# Shaping a minibinder for peptidase inhibitor I78

The surface this binder covers on peptidase inhibitor I78 from Sphingomonas is made of a short helical stretch, a strand and the neighbouring loops. It mixes charged, polar and hydrophobic groups.

The target sequence is: MNKALIAALPLIALAGCVDDRPGMPGPPSHRQCRAEAAQRFVGMPFTPQLQRRAQQAARARTVRVLYPGQPATMDYRIDRLNIMIGERNIVRSLSCG

The starting minibinder, 93 residues long, is: SKIVKKLEKKLAKLIRKFSGGKKADFDIFKASENGYVFLAFINGKIKFRSKAKKSELEKALKKIEKFFKKKLGISSKQFKEIKKLIIKILENQ

Backbone model:
Amino acid sequence: MNKALIAALPLIALAGCVDDRPGMPGPPSHRQCRAEAAQRFVGMPFTPQLQRRAQQAARARTVRVLYPGQPATMDYRIDRLNIMIGERNIVRSLSCG
Amino acid sequence: SKIVKKLEKKLAKLIRKFSGGKKADFDIFKASENGYVFLAFINGKIKFRSKAKKSELEKALKKIEKFFKKKLGISSKQFKEIKKLIIKILENQ
């Protein structure tokens, strides 16, 4: 009577397919950046790591970094995160546009 | 603004005086239409960060006072002078 061999193997293999990392953003799938989701980065030193994390949190397709006195284009892009940098390399604001 | 930078210099001098010479800086800036960020640096490192709406200013000032007392040895009496400068900086943002 070999009852232990029949049912276990196929179910275990299917569980591996749902191991896509929850919380890792997939490709930006919506049309609108959410700057509210990245607000925790305001007041932090700007780094390339911060830029990547802020972009991922906001679900933005592109990022524009703006420094003091830098002119910005008048265009509005619904999927772009603007990172405004102030004195001491501190993130002053995050907005979509 | 030149006015805000002068007030920030006064604030830095007052904090250094009351803390017994500690190297501390305190930054205040407007992050959104009604949102402010408060940062404190000790020896160049961020040791305090708080975000507050204008309506939450009293609560934010109590957190700042607690931080200054605990980390810089600044008394409640001394903080009354610091608070006046913080409010002036906010008024000129």
């Amino acid at each position: 009577m070999n009852k232990a061999l029949i049912a276990a193997l196929p179910l275990i293999a299917l569980a591996g397919c749902v191991d896509d990392r929850p919380g890792m953003p997939g490709p930006p799938s919506h049309r609108q950046c959410r700057a509210e989701a990245a607000q925790r980065f305001v007041g932090m030193p700007f780094t390339p790591q911060l830029q990547r994390r802020a972009q991922q949190a906001a679900r933005a397709r592109t990022v524009r970094v703006l420094y003091p006195g830098q002119p910005a284009t008048m265009d509005y892009r619904i999927d772009r995160l603007n990172i405004m940098i102030g004195e001491r390399n501190i993130v002053r604001s995050l907005s979509c546009g | 603004s030149k006015i805000v930078k002068k007030l920030e210099k006064k604030l830095a001098k007052l904090i250094r005086k009351f803390s017994g010479g500690k190297k501390a800086d305190f930054d205040i800036f407007k992050a959104s239409e009604n949102g402010y960020v408060f940062l404190a640096f000790i020896n160049g490192k961020i040791k305090f960060r708080s975000k507050a709406k204008k309506s939450e200013l009293e609560k934010a000032l109590k957190k700042i006072e607690k931080f200054f007392k605990k980390k810089l040895g600044i008394s409640s009496k001394q903080f009354k002078e610091i608070k006046k400068l913080i409010i002036k900086i906010l008024e000129n943002q």

On the target, Gln39, Arg40 and Phe41 are helical, Ile90 to Arg92 lie in the strand, and Val42, Gly43, Met44, Pro45 and Arg88 lie in loops. Every structure and binding effect here comes from computational prediction, not measurement. Each design makes substitutions in the template, the best binder up to that point.

## Asp25Trp/Phe29Glu

What happens when the binder's first strand takes Asp25Trp/Phe29Glu? Predicted affinity decreases. In the template, Asp25 forms a salt bridge with target Arg88, while Phe29 rests against target Val42, Ile90 and Arg92. The new design cannot be placed reliably. Either losing the charge pair or putting a carboxylate against hydrophobic residues could be responsible.

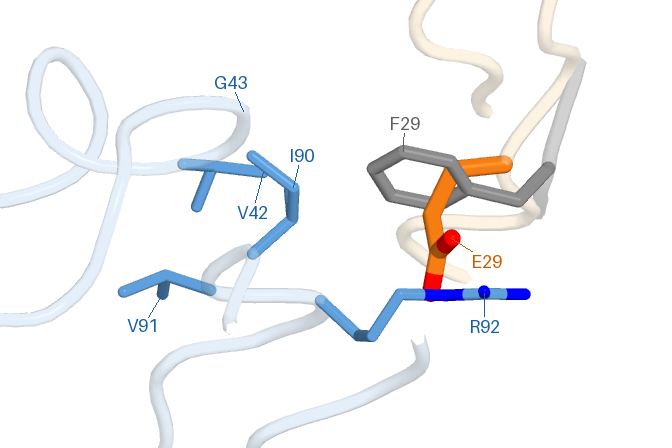
Phe29Glu is overlaid on the earlier pose near target Val42, Ile90 and Arg92, with the old side chain gray, the new one orange and target residues blue. Each close-up shows one of several predicted models, with close polar atoms joined by dashes; only those that persist from model to model count as bonds in the text.

## Phe41Tyr/Ile46Tyr

How do two tyrosines, Phe41Tyr/Ile46Tyr, fare on the second and third strands? They are expected to hurt. Binder Phe41 lies against target Arg88, and binder Ile46 against target Pro45. No convincing bound arrangement emerges with the tyrosines, so a cost from their hydroxyls or extra bulk is only a guess.

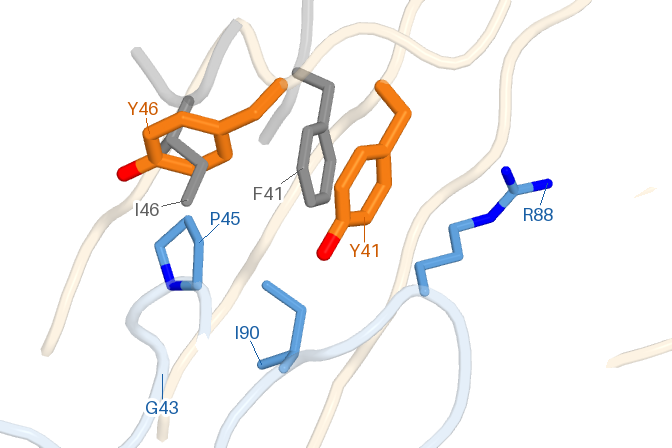
Phe41Tyr/Ile46Tyr is shown with target Gly43, Pro45, Arg88 and Ile90.

## Leu39Lys

What does Leu39Lys do on the second strand? It is predicted to be damaging. The leucine covers target Gly43, and with lysine the binder's position becomes uncertain. Glycine lets a partner come close to the backbone, where a charge would probably shed water with little in return.

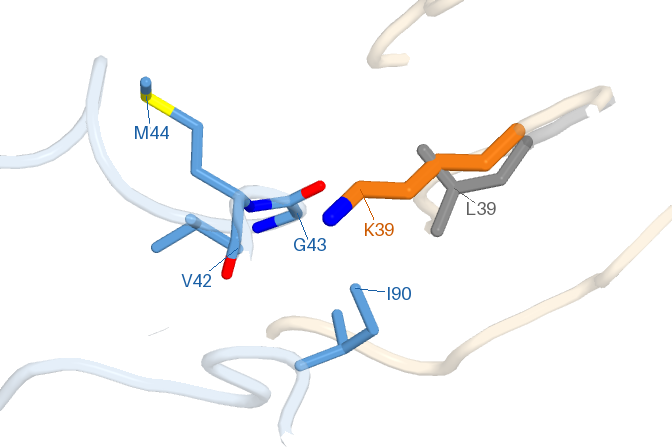
Leu39Lys is overlaid on the earlier pose beside target Val42, Gly43 and Ile90.

## Lys51Met

And if Lys51Met removes a charge from the third strand? Predicted affinity increases, and this design becomes the template. Lys51 hydrogen-bonds to the backbone of target Gln39, whereas methionine only grazes target Gln39 and Val42. These contacts do not explain the gain, though one less positive charge near target Arg40 may matter.

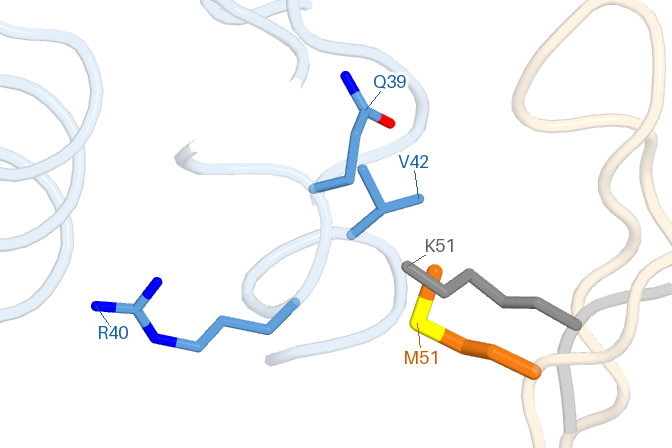
Lys51Met is shown with target Gln39, Arg40 and Val42.

## Arg49Leu/Met51Tyr

Where does Arg49Leu/Met51Tyr, on the same strand, lead? The design is predicted to bind far more weakly. Binder Arg49 hydrogen-bonds to the backbone of target Arg40 and Val42 and leans on target Met44, while binder Met51 makes only light contact. The variant has no dependable pose. Leucine's side chain cannot donate hydrogen bonds, a likely cause, but the tyrosine may contribute.

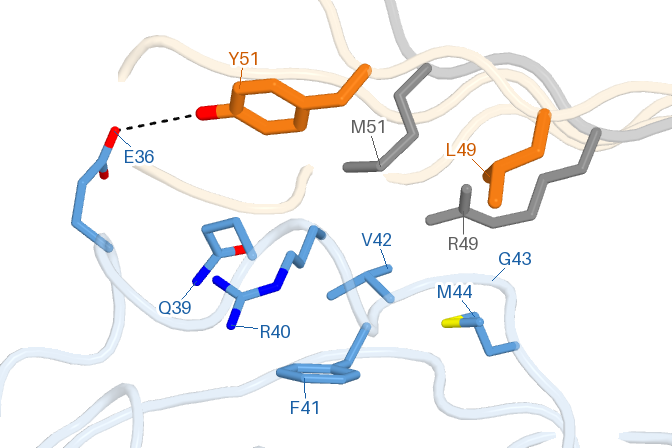
Arg49Leu/Met51Tyr is shown along target Gln39 to Met44.

## Phe29Ile

What comes of trading a ring for a branched chain with Phe29Ile? The substitution is predicted to be advantageous and is carried forward. Isoleucine keeps the ring's contacts with target Val42 and Arg92, and binder Val37 now reaches Val42 too. The smaller side chain may let the sheet settle closer.

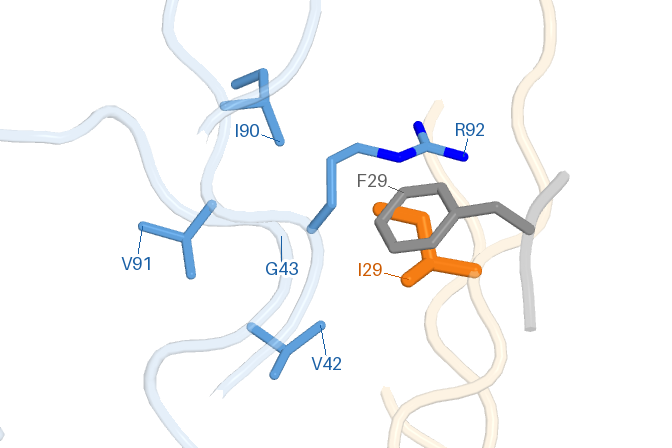
Phe29Ile is shown with target Val42, Ile90 and Arg92.

## Asp25Asn/Ser32Gly

How does the binder respond to Asp25Asn/Ser32Gly? It is predicted to bind more tightly, and both substitutions enter the template. Asn25 rests on target Arg88 without the former salt bridge, which binder Asp27 now supplies. In a binder loop, Ser32 only brushes target Gln39, but Gly32 hydrogen-bonds to it through its backbone, perhaps thanks to glycine's flexibility. Neither substitution can be credited alone.

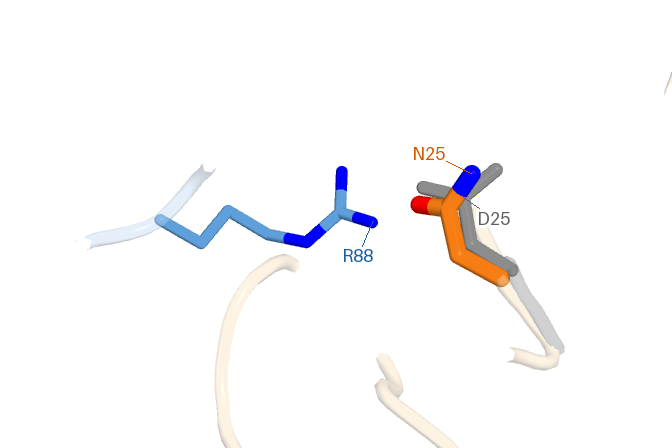
Asp25Asn is shown beside target Arg88.

## Met51Trp

What about a large aromatic side chain, with Met51Trp? This is expected to hurt, so methionine stays. In the current template Met51 lies against target Arg40. Tryptophan merely skims target Gln39, and binder Asp27 loses its salt bridge to target Arg88. The rigid ring may fit poorly enough to shift the binder.

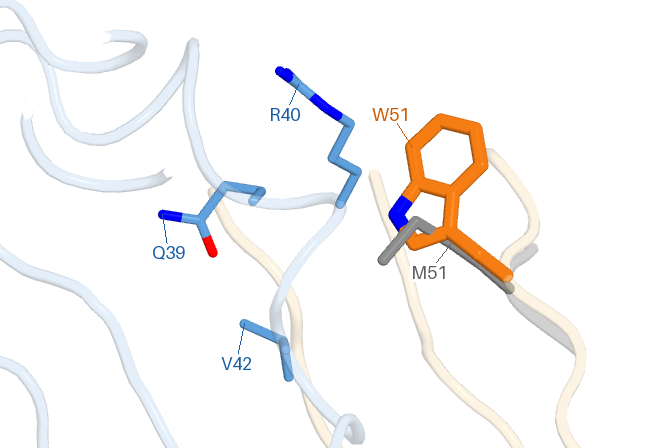
Met51Trp is shown with target Gln39, Arg40 and Val42.

## Ile29Met/Gly32Ala/Phe41Met/Ile46Lys

What follows when Ile29Met/Gly32Ala/Phe41Met/Ile46Lys arrive together? Predicted affinity decreases sharply. Met29 and Ala32 preserve their predecessors' contacts and add packing against target Gly43 and Gln39, respectively. However, Met41 keeps target Ile90 but loses Arg88, and Lys46 gives up target Pro45 for a faint touch on Gly43. Those losses plausibly outweigh the additions, though no single cause is isolated.

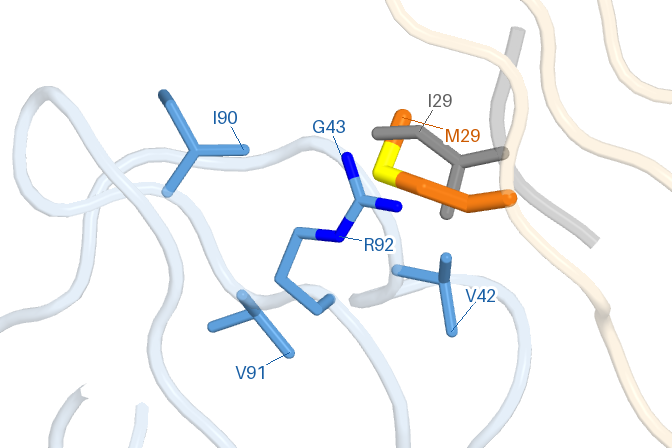
Ile29Met is shown with target Val42, Gly43 and Arg92.

## Asp27Glu/Ile29Leu

What is the effect of Asp27Glu/Ile29Leu on the first strand? The pair is predicted to be tolerated, with about the same affinity, and the template stays. Glu27 still bridges to target Arg88 and Arg92, and Leu29 still meets target Val42 and Arg92, presumably because both conserve the chemistry. New contacts elsewhere, including a hydrogen bond from binder Asn25 to target Arg88, bring no evident benefit.

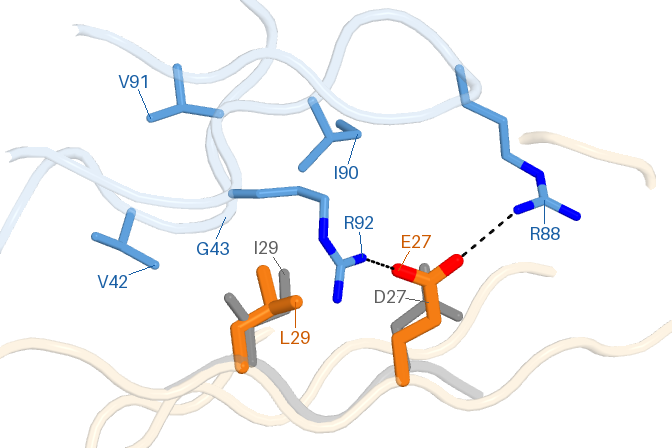
Asp27Glu/Ile29Leu is shown with target Val42, Arg88 and Arg92.

## Ile29Phe/Met51Gln

Suppose the ring returns alongside a polar amide: how does Ile29Phe/Met51Gln do? It is predicted to be highly damaging. Phe29 adds target Gly43 and Ile90 to its contacts, but binder Asp27 loses its salt bridge to target Arg92. Gln51 only brushes target Gln39 and Arg40, where methionine packs against the arginine. Either substitution could be at fault, and the ring's wider reach is evidently not enough to compensate.

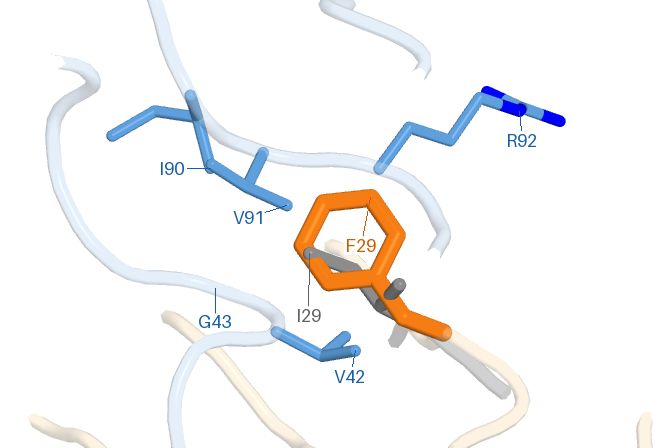
Ile29Phe is shown with target Val42, Gly43, Ile90 and Arg92.

## Phe41Ile

What happens when Phe41Ile removes a ring from the binder's second strand? Predicted affinity is essentially unchanged, and the template keeps phenylalanine. Isoleucine holds on to target Arg88 but not Ile90. Binder Asp27 loses its bridge to Arg88 and binder Leu39 leaves target Gly43, while binder Met51 gains target Gln39. Why the losses cost so little is unclear.

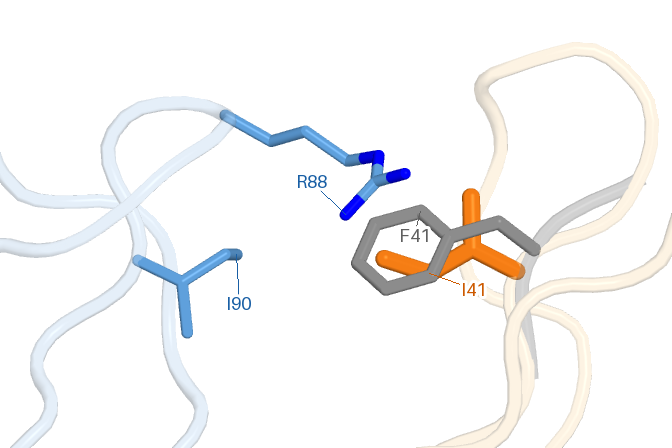
Phe41Ile is shown with target Arg88 and Ile90.

## Ile28Val/Ile29Leu/Val37Ala/Leu39Val

How does reshaping the sheet with Ile28Val/Ile29Leu/Val37Ala/Leu39Val turn out? It is expected to help, and all four substitutions are kept. Three positions retain their target partners: Leu29 has Val42 and Arg92, Ala37 has Val42, and Val39 has Gly43 and Ile90. Val28 newly grazes target Arg92. Binder Glu8, on the first helix, gains a salt bridge to that arginine, and binder Asp27 reaches target Ile90. Smaller side chains may collectively allow a closer approach.

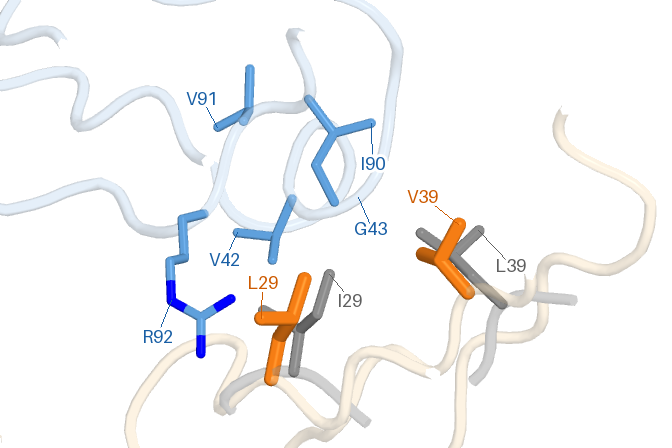
Ile29Leu/Leu39Val is shown with target Val42, Gly43, Ile90 and Arg92.

## Glu8Phe/Asp27Asn/Ala31Glu/Arg49Lys

What does redistributing charge with Glu8Phe/Asp27Asn/Ala31Glu/Arg49Lys bring? This design is predicted to bind much more weakly, and it finds no trustworthy pose. It removes the acids paired with target Arg88 and Arg92 and puts a charge where Ala31 meets target Val42. Lysine is also unlikely to reproduce the hydrogen bonds from Arg49 to the backbone of target Arg40, Val42 and Gly43. Any of these could contribute.

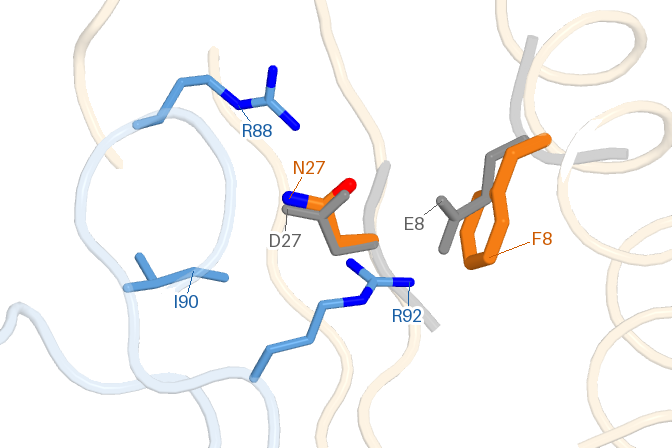
Glu8Phe/Asp27Asn is overlaid on the earlier pose near target Arg88, Ile90 and Arg92.

## Asn25Lys/Met51Val

What should we expect from Asn25Lys/Met51Val? Predicted affinity decreases greatly. Lys25 lies against target Arg88 as asparagine does, but brings like charges together. The shorter Val51 only skims target Gln39, Arg40 and Val42, and binder Asp27 loses its bridge to target Arg92. Repulsion and the loss of methionine's packing are both plausible causes.

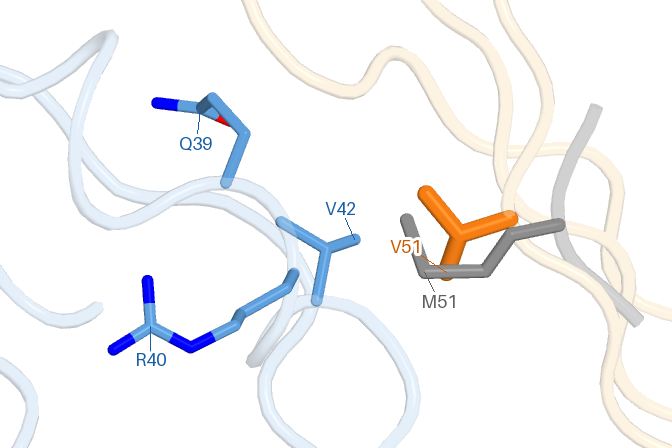
Met51Val is shown with target Gln39, Arg40 and Val42.

## Glu33Lys

How does a charge reversal in a binder loop, Glu33Lys, play out? It is predicted to be neutral and is not kept. Neither residue makes a lasting contact with the target, which probably explains the indifference.

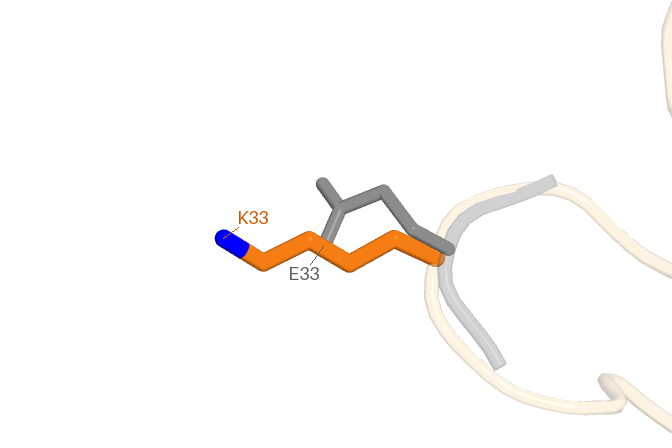
Glu33Lys is shown, with no target residue near enough to draw.

## Tyr36Trp/Lys80Glu

And what of Tyr36Trp/Lys80Glu, on the second strand and third helix? The pair is predicted to be tolerated without real gain, so the template stands. Neither position engages the target steadily, before or after.

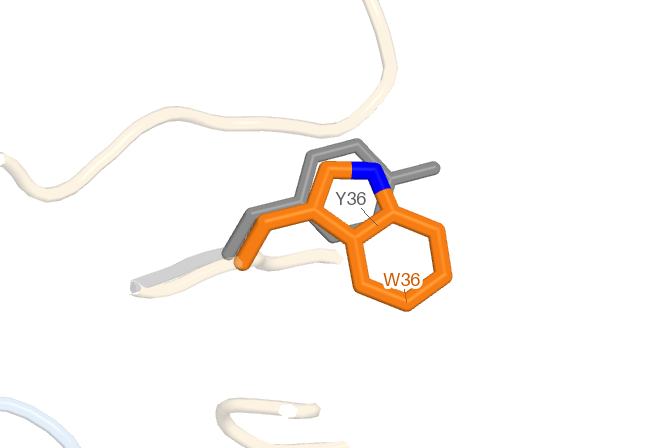
Tyr36Trp is shown, with no target residue within drawing range.

## The resulting binder and its interface

The best design carries Asp25Asn/Ile28Val/Phe29Leu/Ser32Gly/Val37Ala/Leu39Val/Lys51Met. It is predicted to bind far more tightly than the starting design, and its interface is modelled with confidence.

Its sequence is: SKIVKKLEKKLAKLIRKFSGGKKANFDVLKAGENGYAFVAFINGKIKFRSMAKKSELEKALKKIEKFFKKKLGISSKQFKEIKKLIIKILENQ

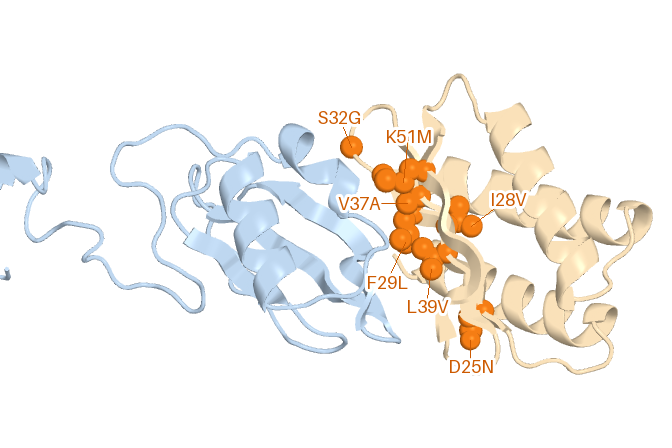
The whole final complex shows the target in pale blue and the binder in pale orange, with side chains that differ from the start as orange spheres.

The predictions favor a centre of modest aliphatic side chains over target Val42, Gly43 and Ile90: leucine or isoleucine at binder position 29, with Ala31, Ala37 and Val39. Beside them, binder Ile46 covers target Pro45, and phenylalanine or isoleucine at binder position 41 meets target Arg88.

Around that centre, they favor acids at binder positions 8 and 27, both facing target Arg92 and the latter also Arg88. Binder Arg49 supplies hydrogen bonds to the target backbone, and Met51 lies along target Arg40. Binder Asn25 and Gly32, favored as a pair, meet target Arg88 and Gln39. Several of these preferences, including the acids and Arg49, rest on contacts and combined substitutions only.

Single substitutions argue against phenylalanine at binder position 29, lysine at 39, and lysine or tryptophan at 51. Combined ones suggest also avoiding charges in the hydrophobic centre and lysine at binder position 25 or 46.